Side-chain changes in a minibinder for a phage gp6-like head-tail connector protein

The target, a phage gp6-like head-tail connector protein from Eubacteriales, had this sequence: MTFSENLIQDLMRTVRGKSQVTKLDVTDLAEACVVDLSLVGVYVTDPEEPLCKQALKLYCKGHYGYDKDQTTFRAAYAALRDSMALSGDYGKKEVNQDG

The starting design was an 89-residue minibinder: NEEEEEDEKMFFRMLAFIMKALAKFAKRADDPDDAIEKLVDFFNKIKIKLGKFVNSKKARKALEDLLEFIKELIDKLEKKKKKEKEDDD

Modelled complex:
């Protein structure tokens, strides 16, 4: 999945990083987050959707650098992810056929 | 400070989203037993995992409100389960 520059900048601001190394790390984490969501049946089609972006932000806070609150953000991410899975709003989209 | 306030706002926004997602789940559930089991599991995870790390009085109150909300959803499903069982019998 390709993430917009605006989204990556939002994630960088969230982890309070500004370097090119931070940008690469955040991009890798965003990709990992989407994969983790897919493993519980949450399929992200628009990563800029507010709830999806919230999940990405929490994931990055929980895995970037050595933030003293990483464990809190990891727990918060897991809670949000599990609720998204339960909601049923992020299931795999069916391919519709005309005919 | 400003960074801590932003982190706290992120946490409260997350809790609001969770409440909405769980309400949708409970409303749409076809099998009350399965739904109750999943909500109980979610309740226990949140109580343990987030309860450890909530350090402000405001954030703790918000978490307690979420936990109470989940209990209300479970209660509604228990009543639905009881009603459906009586109809089947």
């Amino acid at each position: 999945m390709t993430f917009s520059e605006n989204l990556i900048q939002d994630l960088m601001r969230t982890v309070r990083g500004k370097s090119q190394v931070t940008k690469l790390d955040v991009t890798d984490l965003a990709e990992a987050c989407v994969v983790d969501l897919s493993l519980v049946g949450v399929y992200v089609t628009d990563p800029e959707e507010p709830l999806c972006k919230q999940a990405l932000k929490l994931y990055c806070k929980g895995h970037y650098g050595y933030d003293k609150d990483q464990t809190t953000f990891r727990a918060a991410y897991a809670a949000l992810r599990d609720s998204m899975a339960l909601s049923g709003d992020y299931g795999k989209k069916e391919v519709n056929q005309d005919g | 400070n400003e960074e801590e306030e932003e982190d706290e706002k992120m946490f409260f926004r997350m809790l609001a989203f969770i409440m909405k997602a769980l309400a949708k789940f409970a409303k749409r559930a076809d099998d009350p037993d399965d739904a109750i089991e999943k909500l109980v599991d979610f309740f226990n995870k949140i109580k343990i995992k987030l309860g450890k790390f909530v350090n402000s009085k405001k954030a703790r109150k918000a978490l307690e409100d979420l936990l109470e909300f989940i209990k209300e959803l479970i209660d509604k499903l228990e009543k639905k389960k009881k009603k459906e069982k009586e109809d089947d019998d």

The site was largely helical. Its nonpolar middle comprised the target's Leu58, Phe73, Ala76, Ala79 and Leu80, with Arg16, Lys61 and Asp69 toward one end and Leu86, Ser87 and Asp89 toward the other. The binder laid its first helix along this surface, while its second ran beside the stretch from the target's Thr71 to Leu86.

All structures and shifts in binding described here were computed, not measured. Each variant was made from the best design so far, called the baseline, and compared with it.

The first variant was Arg28Glu. In the binder's first helix, Arg28 had formed a salt bridge with the target's Asp89 and a hydrogen bond to the backbone of Ser87. Predicted affinity after the change stood below that of the baseline. Glu28 made no lasting contact with the target, probably because a carboxylate could neither pair with aspartate nor donate that hydrogen bond.

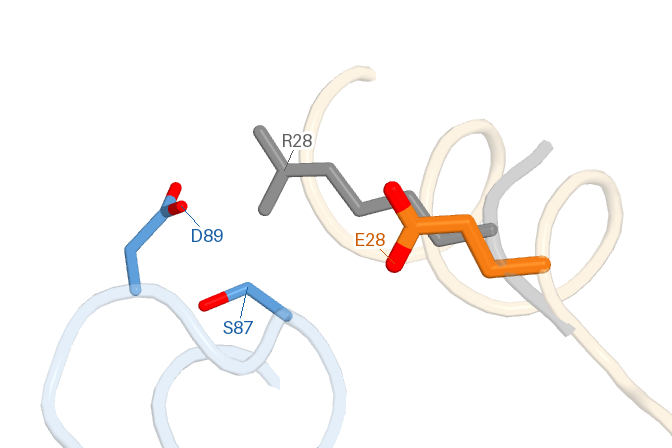
Arg28Glu beside the target's Ser87 and Asp89, with the old side chain gray, the new one orange and target residues blue. These views use one predicted model apiece and draw its polar contacts as dashes; some don't hold up in repeat predictions, and the text doesn't count them.

Next came Arg13Gln + Phe25Ala + Phe53Val. The binder's Arg13 had grazed the target's Gln54, Phe25 had rested on Leu86, and Phe53, in the second helix, had covered Thr71 and Thr72. The combination counted as a winner for predicted binding and became the baseline. All three replacements kept the same partners. The binder's Leu22 gained the target's Leu86, while Ile46 and Leu50 lost their packing on Ala79 and Ala76, respectively. Smaller side chains may have let the helices settle differently, but no single change could be credited.

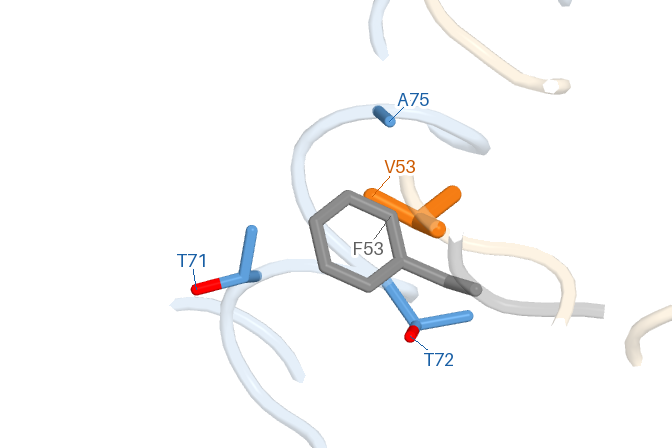
Phe53Val with the target's Thr71, Thr72 and Ala75.

In Glu3Trp + Ala25Thr + Phe42His, the binder's Glu3 had been paired with the target's Arg16, Ala25 had touched Leu86, and Phe42 had lain across Asp82, Ser83 and Leu86. Given these changes, binding was expected to be essentially unaltered, and they were not kept. Trp3 moved to the target's Asp69 and Thr72, Thr25 hydrogen-bonded to the backbone of Leu86 and Ser87, and His42 bonded to Ser83. These gains may have been offset by the loss of salt bridges from the binder's Glu3 and Glu6 to the target's Arg16.

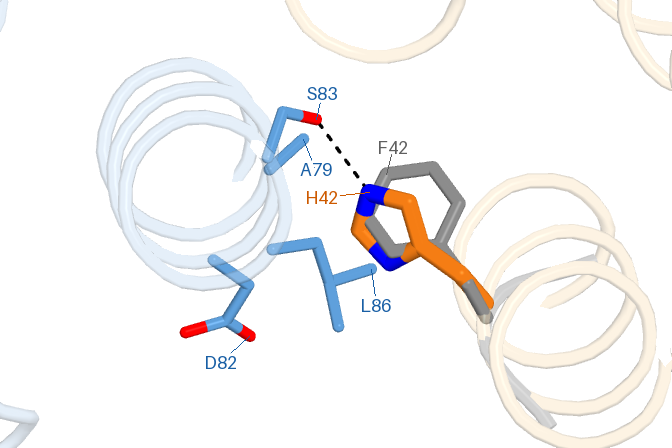
Phe42His with the target's Ala79, Asp82, Ser83 and Leu86.

Phe11Thr replaced a ring in the binder's first helix that had only brushed the target's Ala76. The computed effect on binding was a large decrease, and no reliable bound arrangement emerged. So light a contact did not explain the loss, though the ring may also have supported the binder's own fold.

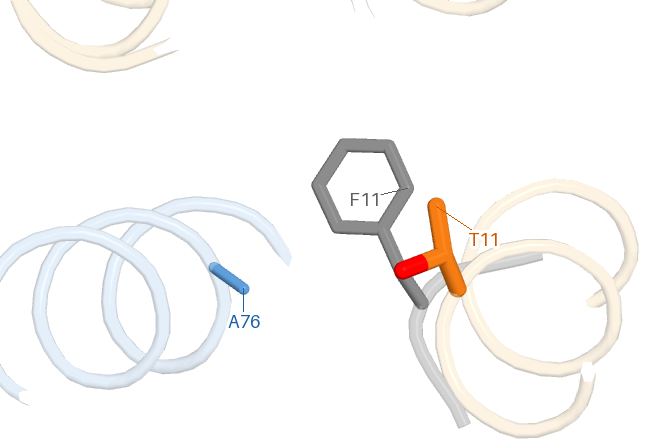
Phe11Thr near the target's Ala76.

Met14Tyr altered the center of the interface, where the binder's methionine had nestled against the target's Leu58, Ala76 and Leu80. Modelled affinity fell far below that of the baseline, and the binder could not be placed with confidence. A broad, rigid ring was probably too large for this space.

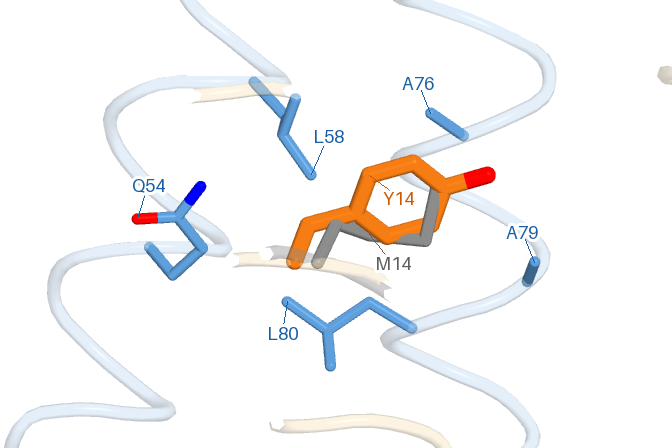
Met14Tyr among the target's Gln54, Leu58, Ala76, Ala79 and Leu80.

Leu50Ile concerned a residue of the binder's second helix that had leaned on the target's Ala75. It ranked as a loser for predicted binding. Ile50 still met Ala75, and the binder's Ile46 regained the target's Ala79, so the contacts offered no explanation. Branching close to the backbone may have suited this helical position less well.

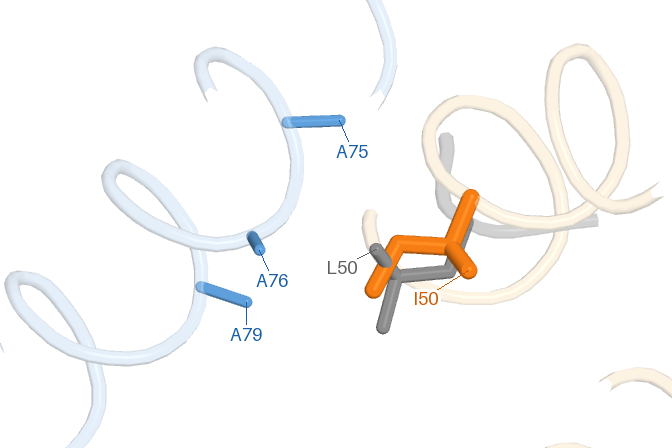
Leu50Ile beside the target's Ala75, Ala76 and Ala79.

Phe12Leu changed a first-helix residue that had no persistent contact with the target. Binding was expected to improve, and the variant became the baseline. Leu12 also stayed clear of the target, but its neighbor Phe11 now packed against the target's Thr72 and Ala76. The benefit was presumably indirect, arising from better seating of that ring.

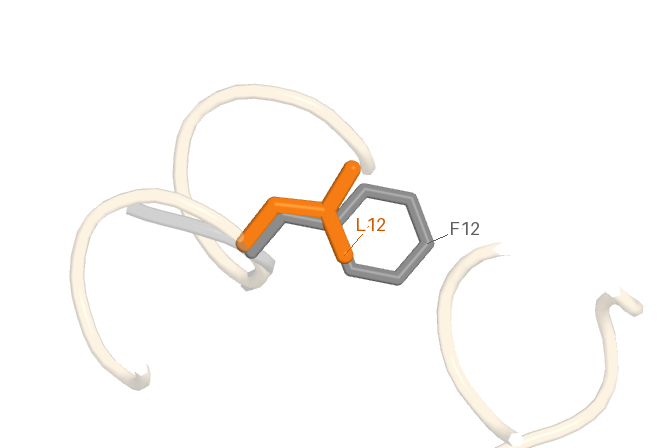
Phe12Leu, with no target residue close enough to be drawn.

Met14Gln returned to the binder's methionine on the target's Leu58, Ala76 and Leu80. The predicted result was a large decrease in binding. Gln14 touched the target's Gln54, Leu58 and Ala76 but not Leu80, and the binder's Leu22 slipped off the target's Leu86. Although similar to methionine in length, glutamine ends in an amide, which was probably costly to bury among nonpolar groups.

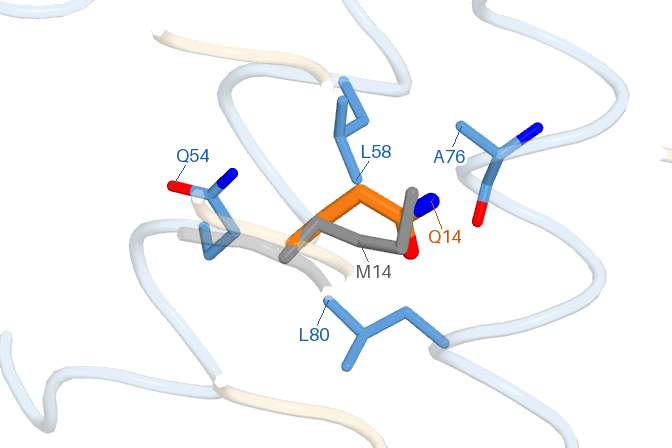
Met14Gln with the target's Gln54, Leu58, Ala76 and Leu80.

Asp7Asn removed a charge from the binder's first helix. Asp7 had formed salt bridges with the target's Arg16 and Lys61 and touched Phe73, while lying near the similarly charged Asp69. Computed affinity stood about level with that of the baseline, which was retained. Asn7 stayed on Phe73 and hydrogen-bonded to Lys61 and Asp69. Turning a repulsion into a hydrogen bond may have compensated for the lost ion pairs.

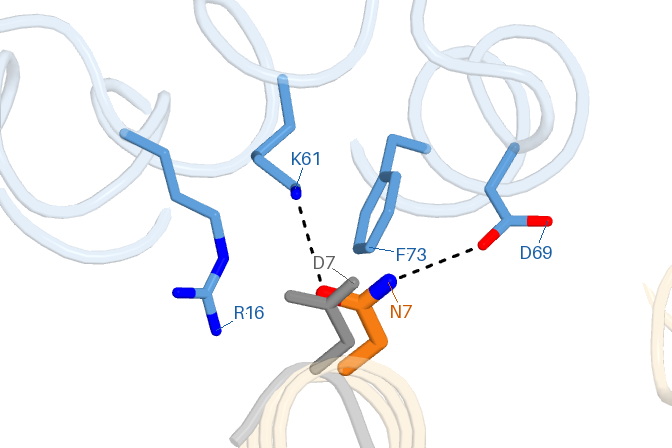
Asp7Asn among the target's Arg16, Lys61, Asp69 and Phe73.

Asp7Ser replaced the same aspartate, again the partner of the target's Arg16 and Lys61. This change came out a loser for modelled binding. Ser7 bonded to the target's Asp69 and touched Phe73 but engaged neither basic residue, and the binder's Glu6 lost its salt bridge to Arg16. Serine was probably too short to keep the link to Lys61 that asparagine had preserved.

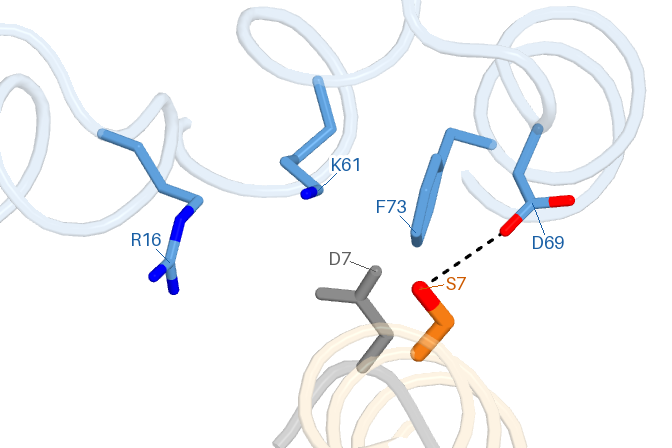
Asp7Ser with the target's Arg16, Lys61, Asp69 and Phe73.

Glu4Asp + Phe42Tyr involved both binder helices. Glu4 had made no regular contact, whereas Phe42 had spread over the target's Ala79, Asp82, Ser83 and Leu86. With the pair, the expectation was improved binding, and both changes entered the baseline. Tyr42 kept that packing and added a hydrogen bond to the backbone of Ala79, while Asp4 lay near the target's negatively charged Asp69. The added hydroxyl was the more plausible source of the gain, although neither change was tested alone.

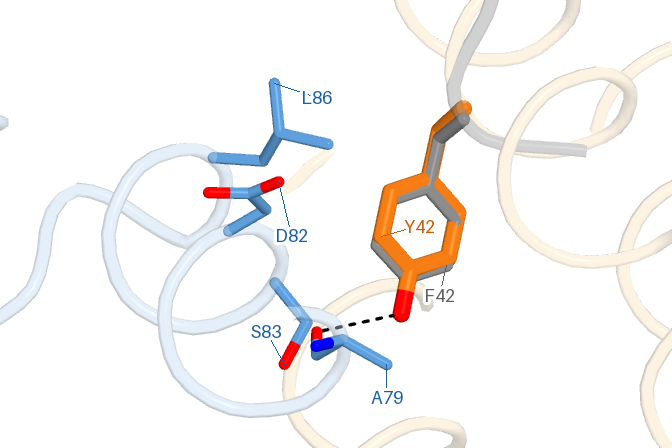
Phe42Tyr against the target's Ala79, Asp82, Ser83 and Leu86.

Ile46Ala shortened a second-helix side chain that had just reached the target's Ala79. The computed effect was a decrease in binding. Ala46 had no stable contact with the target. Isoleucine may have filled space between the binder's helices as well as at the edge of the interface.

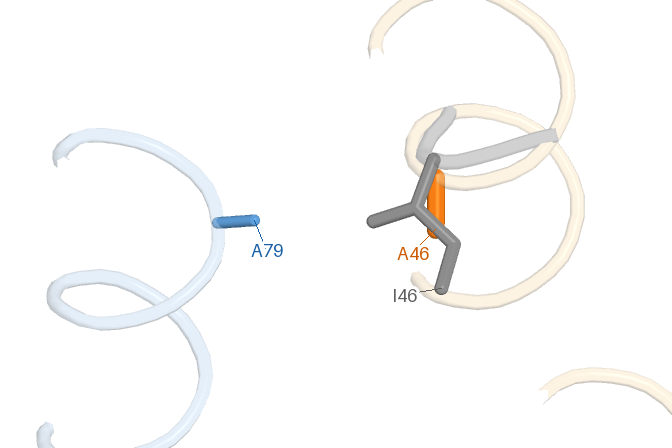
Ile46Ala near the target's Ala79.

Met10Phe + Phe17Ile changed two residues of the binder's first helix. Met10 had lain among the target's Thr14, Lys57, Leu58, Lys61 and Phe73, with a backbone hydrogen bond to Gln54, and Phe17 had covered Pro50, Leu51 and Gln54. Predicted affinity dropped far below that of the baseline. Phe10 kept the hydrogen bond and packed on Gln54 but lost the target's Thr14 and Phe73, while Ile17 touched only Leu51. Poorer fit at either position could have been responsible.

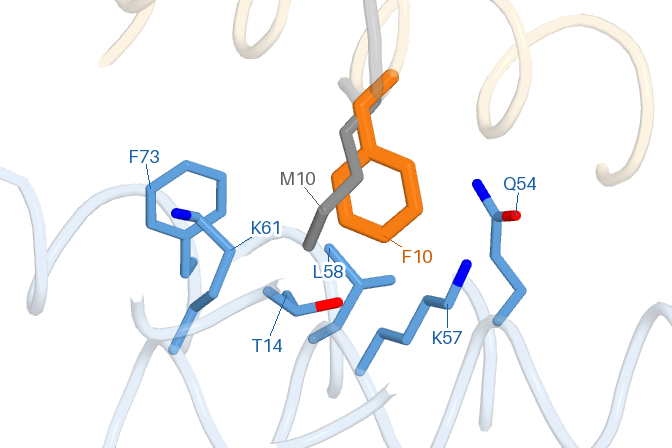
Met10Phe among the target's Thr14, Gln54, Lys57, Leu58, Lys61 and Phe73.

Met10Phe + Phe17Ile + Lys24Val combined those changes with one at the binder's Lys24, which had formed a salt bridge with the target's Asp89. The set was a heavy loser for predicted binding and gave no dependable complex. Since the first two changes had already fared badly together, the cost of removing the lysine could not be judged.

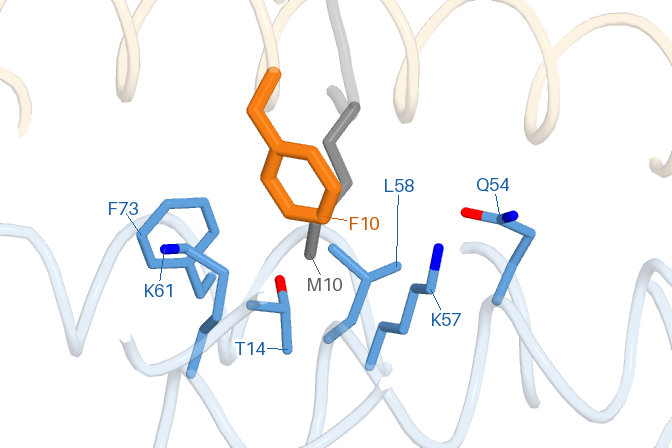
Met10Phe, from the triple variant, with the target's Thr14, Gln54, Lys57, Leu58, Lys61 and Phe73.

In Ile18Phe + Lys24Gln, the binder's Ile18 had fitted against the target's Ala79, Leu80 and Ser83, and Lys24 had paired with Asp89. Binding was expected to be greatly diminished, and the position of the binder became uncertain. A ring may have crowded the closely packed target helix, and glutamine could not supply the salt bridge, but the two effects were not separated.

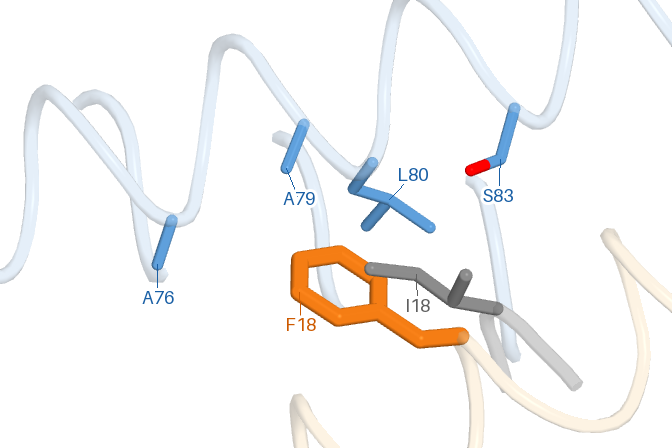
Ile18Phe beside the target's Ala76, Ala79, Leu80 and Ser83.

Phe11Gln + Leu22Phe replaced the binder's ring on the target's Thr72 and Ala76, together with its leucine on Ser83 and Leu86. The modelled effect on binding was a large decrease, with no convincing docked structure. As with Phe11Thr, a polar residue had displaced the ring, which suggested a common cause, though extra bulk at position 22 may have contributed.

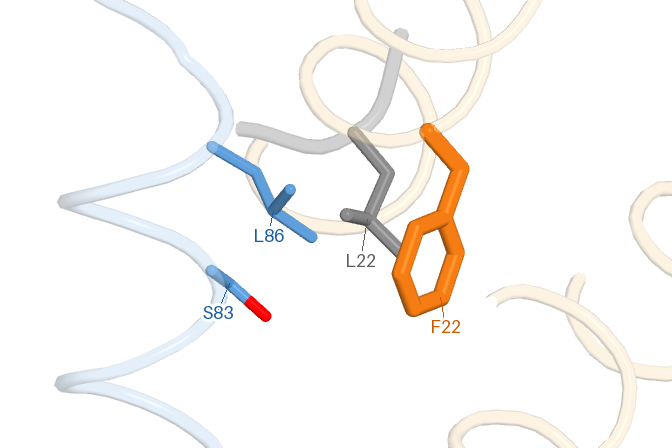
Leu22Phe near the target's Ser83 and Leu86.

Val53Asn altered the second-helix valine that had sat on the target's Thr71, Thr72 and Ala75. Predicted affinity afterward stood below that of the baseline. Asn53 stayed on both threonines and gained a backbone hydrogen bond with Thr72, but no longer met Ala75. This methyl-rich patch seemed to prefer a nonpolar partner.

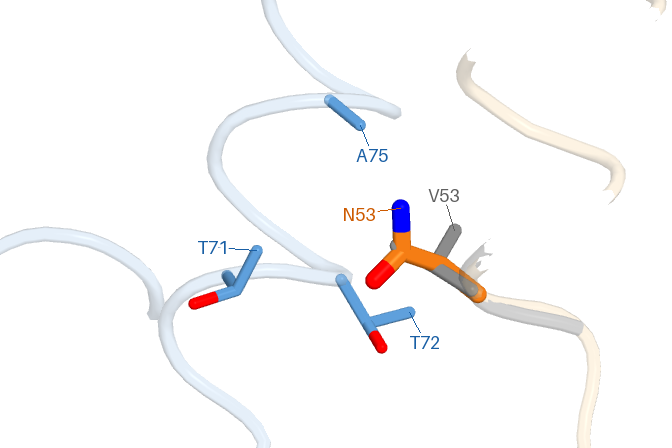
Val53Asn with the target's Thr71, Thr72 and Ala75.

Asp7Glu + Ala21Gln lengthened two binder side chains. Asp7 had bridged the target's Arg16 and Lys61, and Ala21 had touched Ser83. The pair was roughly neutral for computed binding and was not adopted. Glu7 kept the target's Lys61 and Phe73 but lost Arg16, while Gln21 extended to Leu51 and hydrogen-bonded to Ser87. The binder's Glu3, Met10 and Leu22 also gave up contacts, so gains and losses may have cancelled.

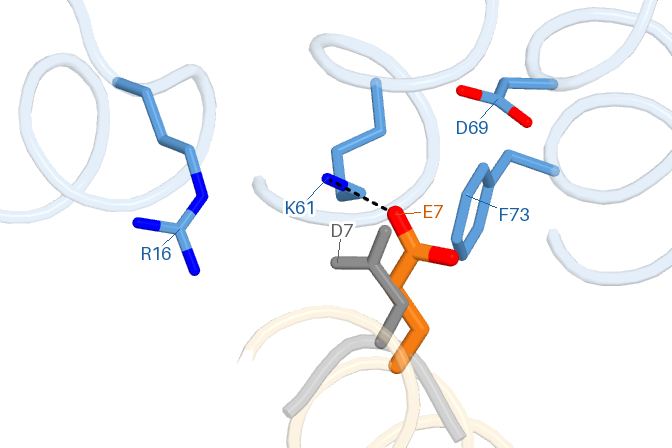
Asp7Glu among the target's Arg16, Lys61, Asp69 and Phe73.

Met14Thr again replaced the binder's methionine on the target's Leu58, Ala76 and Leu80. Binding was expected to improve, and the change was kept. The new threonine retained those partners and added a hydrogen bond to the target's Gln54. It probably offered its methyl group to the nonpolar patch while satisfying its hydroxyl, avoiding both the bulk of tyrosine and the buried amide of glutamine.

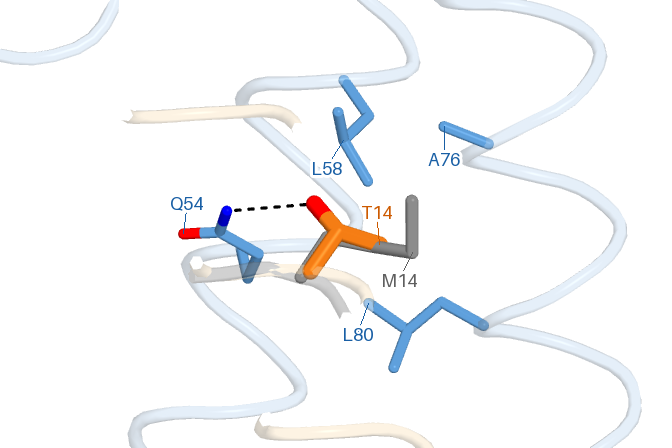
Met14Thr with the target's Gln54, Leu58, Ala76 and Leu80.

This variant was the best overall, carrying Glu4Asp + Phe12Leu + Arg13Gln + Met14Thr + Phe25Ala + Phe42Tyr + Phe53Val. Its predicted binding was far better than that of the starting design, and its interface was modelled with confidence.

The final sequence was: NEEDEEDEKMFLQTLAFIMKALAKAAKRADDPDDAIEKLVDYFNKIKIKLGKVVNSKKARKALEDLLEFIKELIDKLEKKKKKEKEDDD

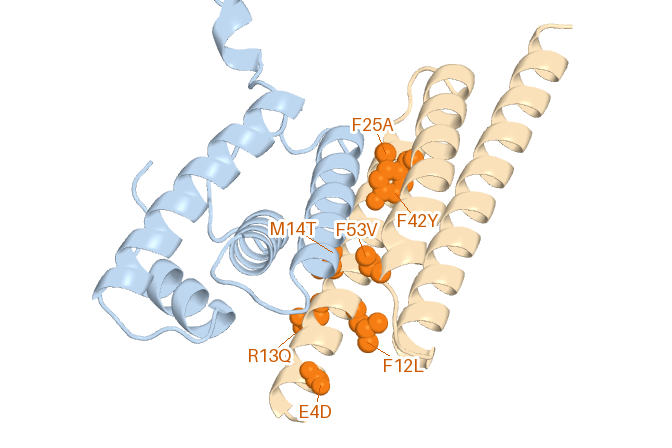
The final complex, with the target pale blue, the binder pale orange and the side chains that differ from the start as orange spheres.

Against this target, the predictions favored a closely fitted, mostly nonpolar face on the binder's first helix. Position 14 did best with threonine, which covered the target's Leu58, Ala76 and Leu80 and bonded to Gln54. Position 11 favored phenylalanine over the target's Thr72 and Ala76, apparently helped by leucine at 12. The binder's Met10, Phe17, Ile18 and Leu22 completed this face, although the evidence for each came only from combined changes.

At the ends, the predictions favored arginine at binder position 28 for the target's Asp89, which Lys24 also engaged, and a polar side chain at 7 long enough to reach the target's Lys61. On the second helix they favored tyrosine at 42, bonded to the backbone of the target's Ala79, with isoleucine at 46, leucine at 50 and valine at 53. They disfavored a large ring or a long amide at binder position 14, polar replacements at 11 and 53, shortening at 46 and a negative charge at 28. Added hydrogen bonds accompanied predicted gains only where the existing packing was preserved.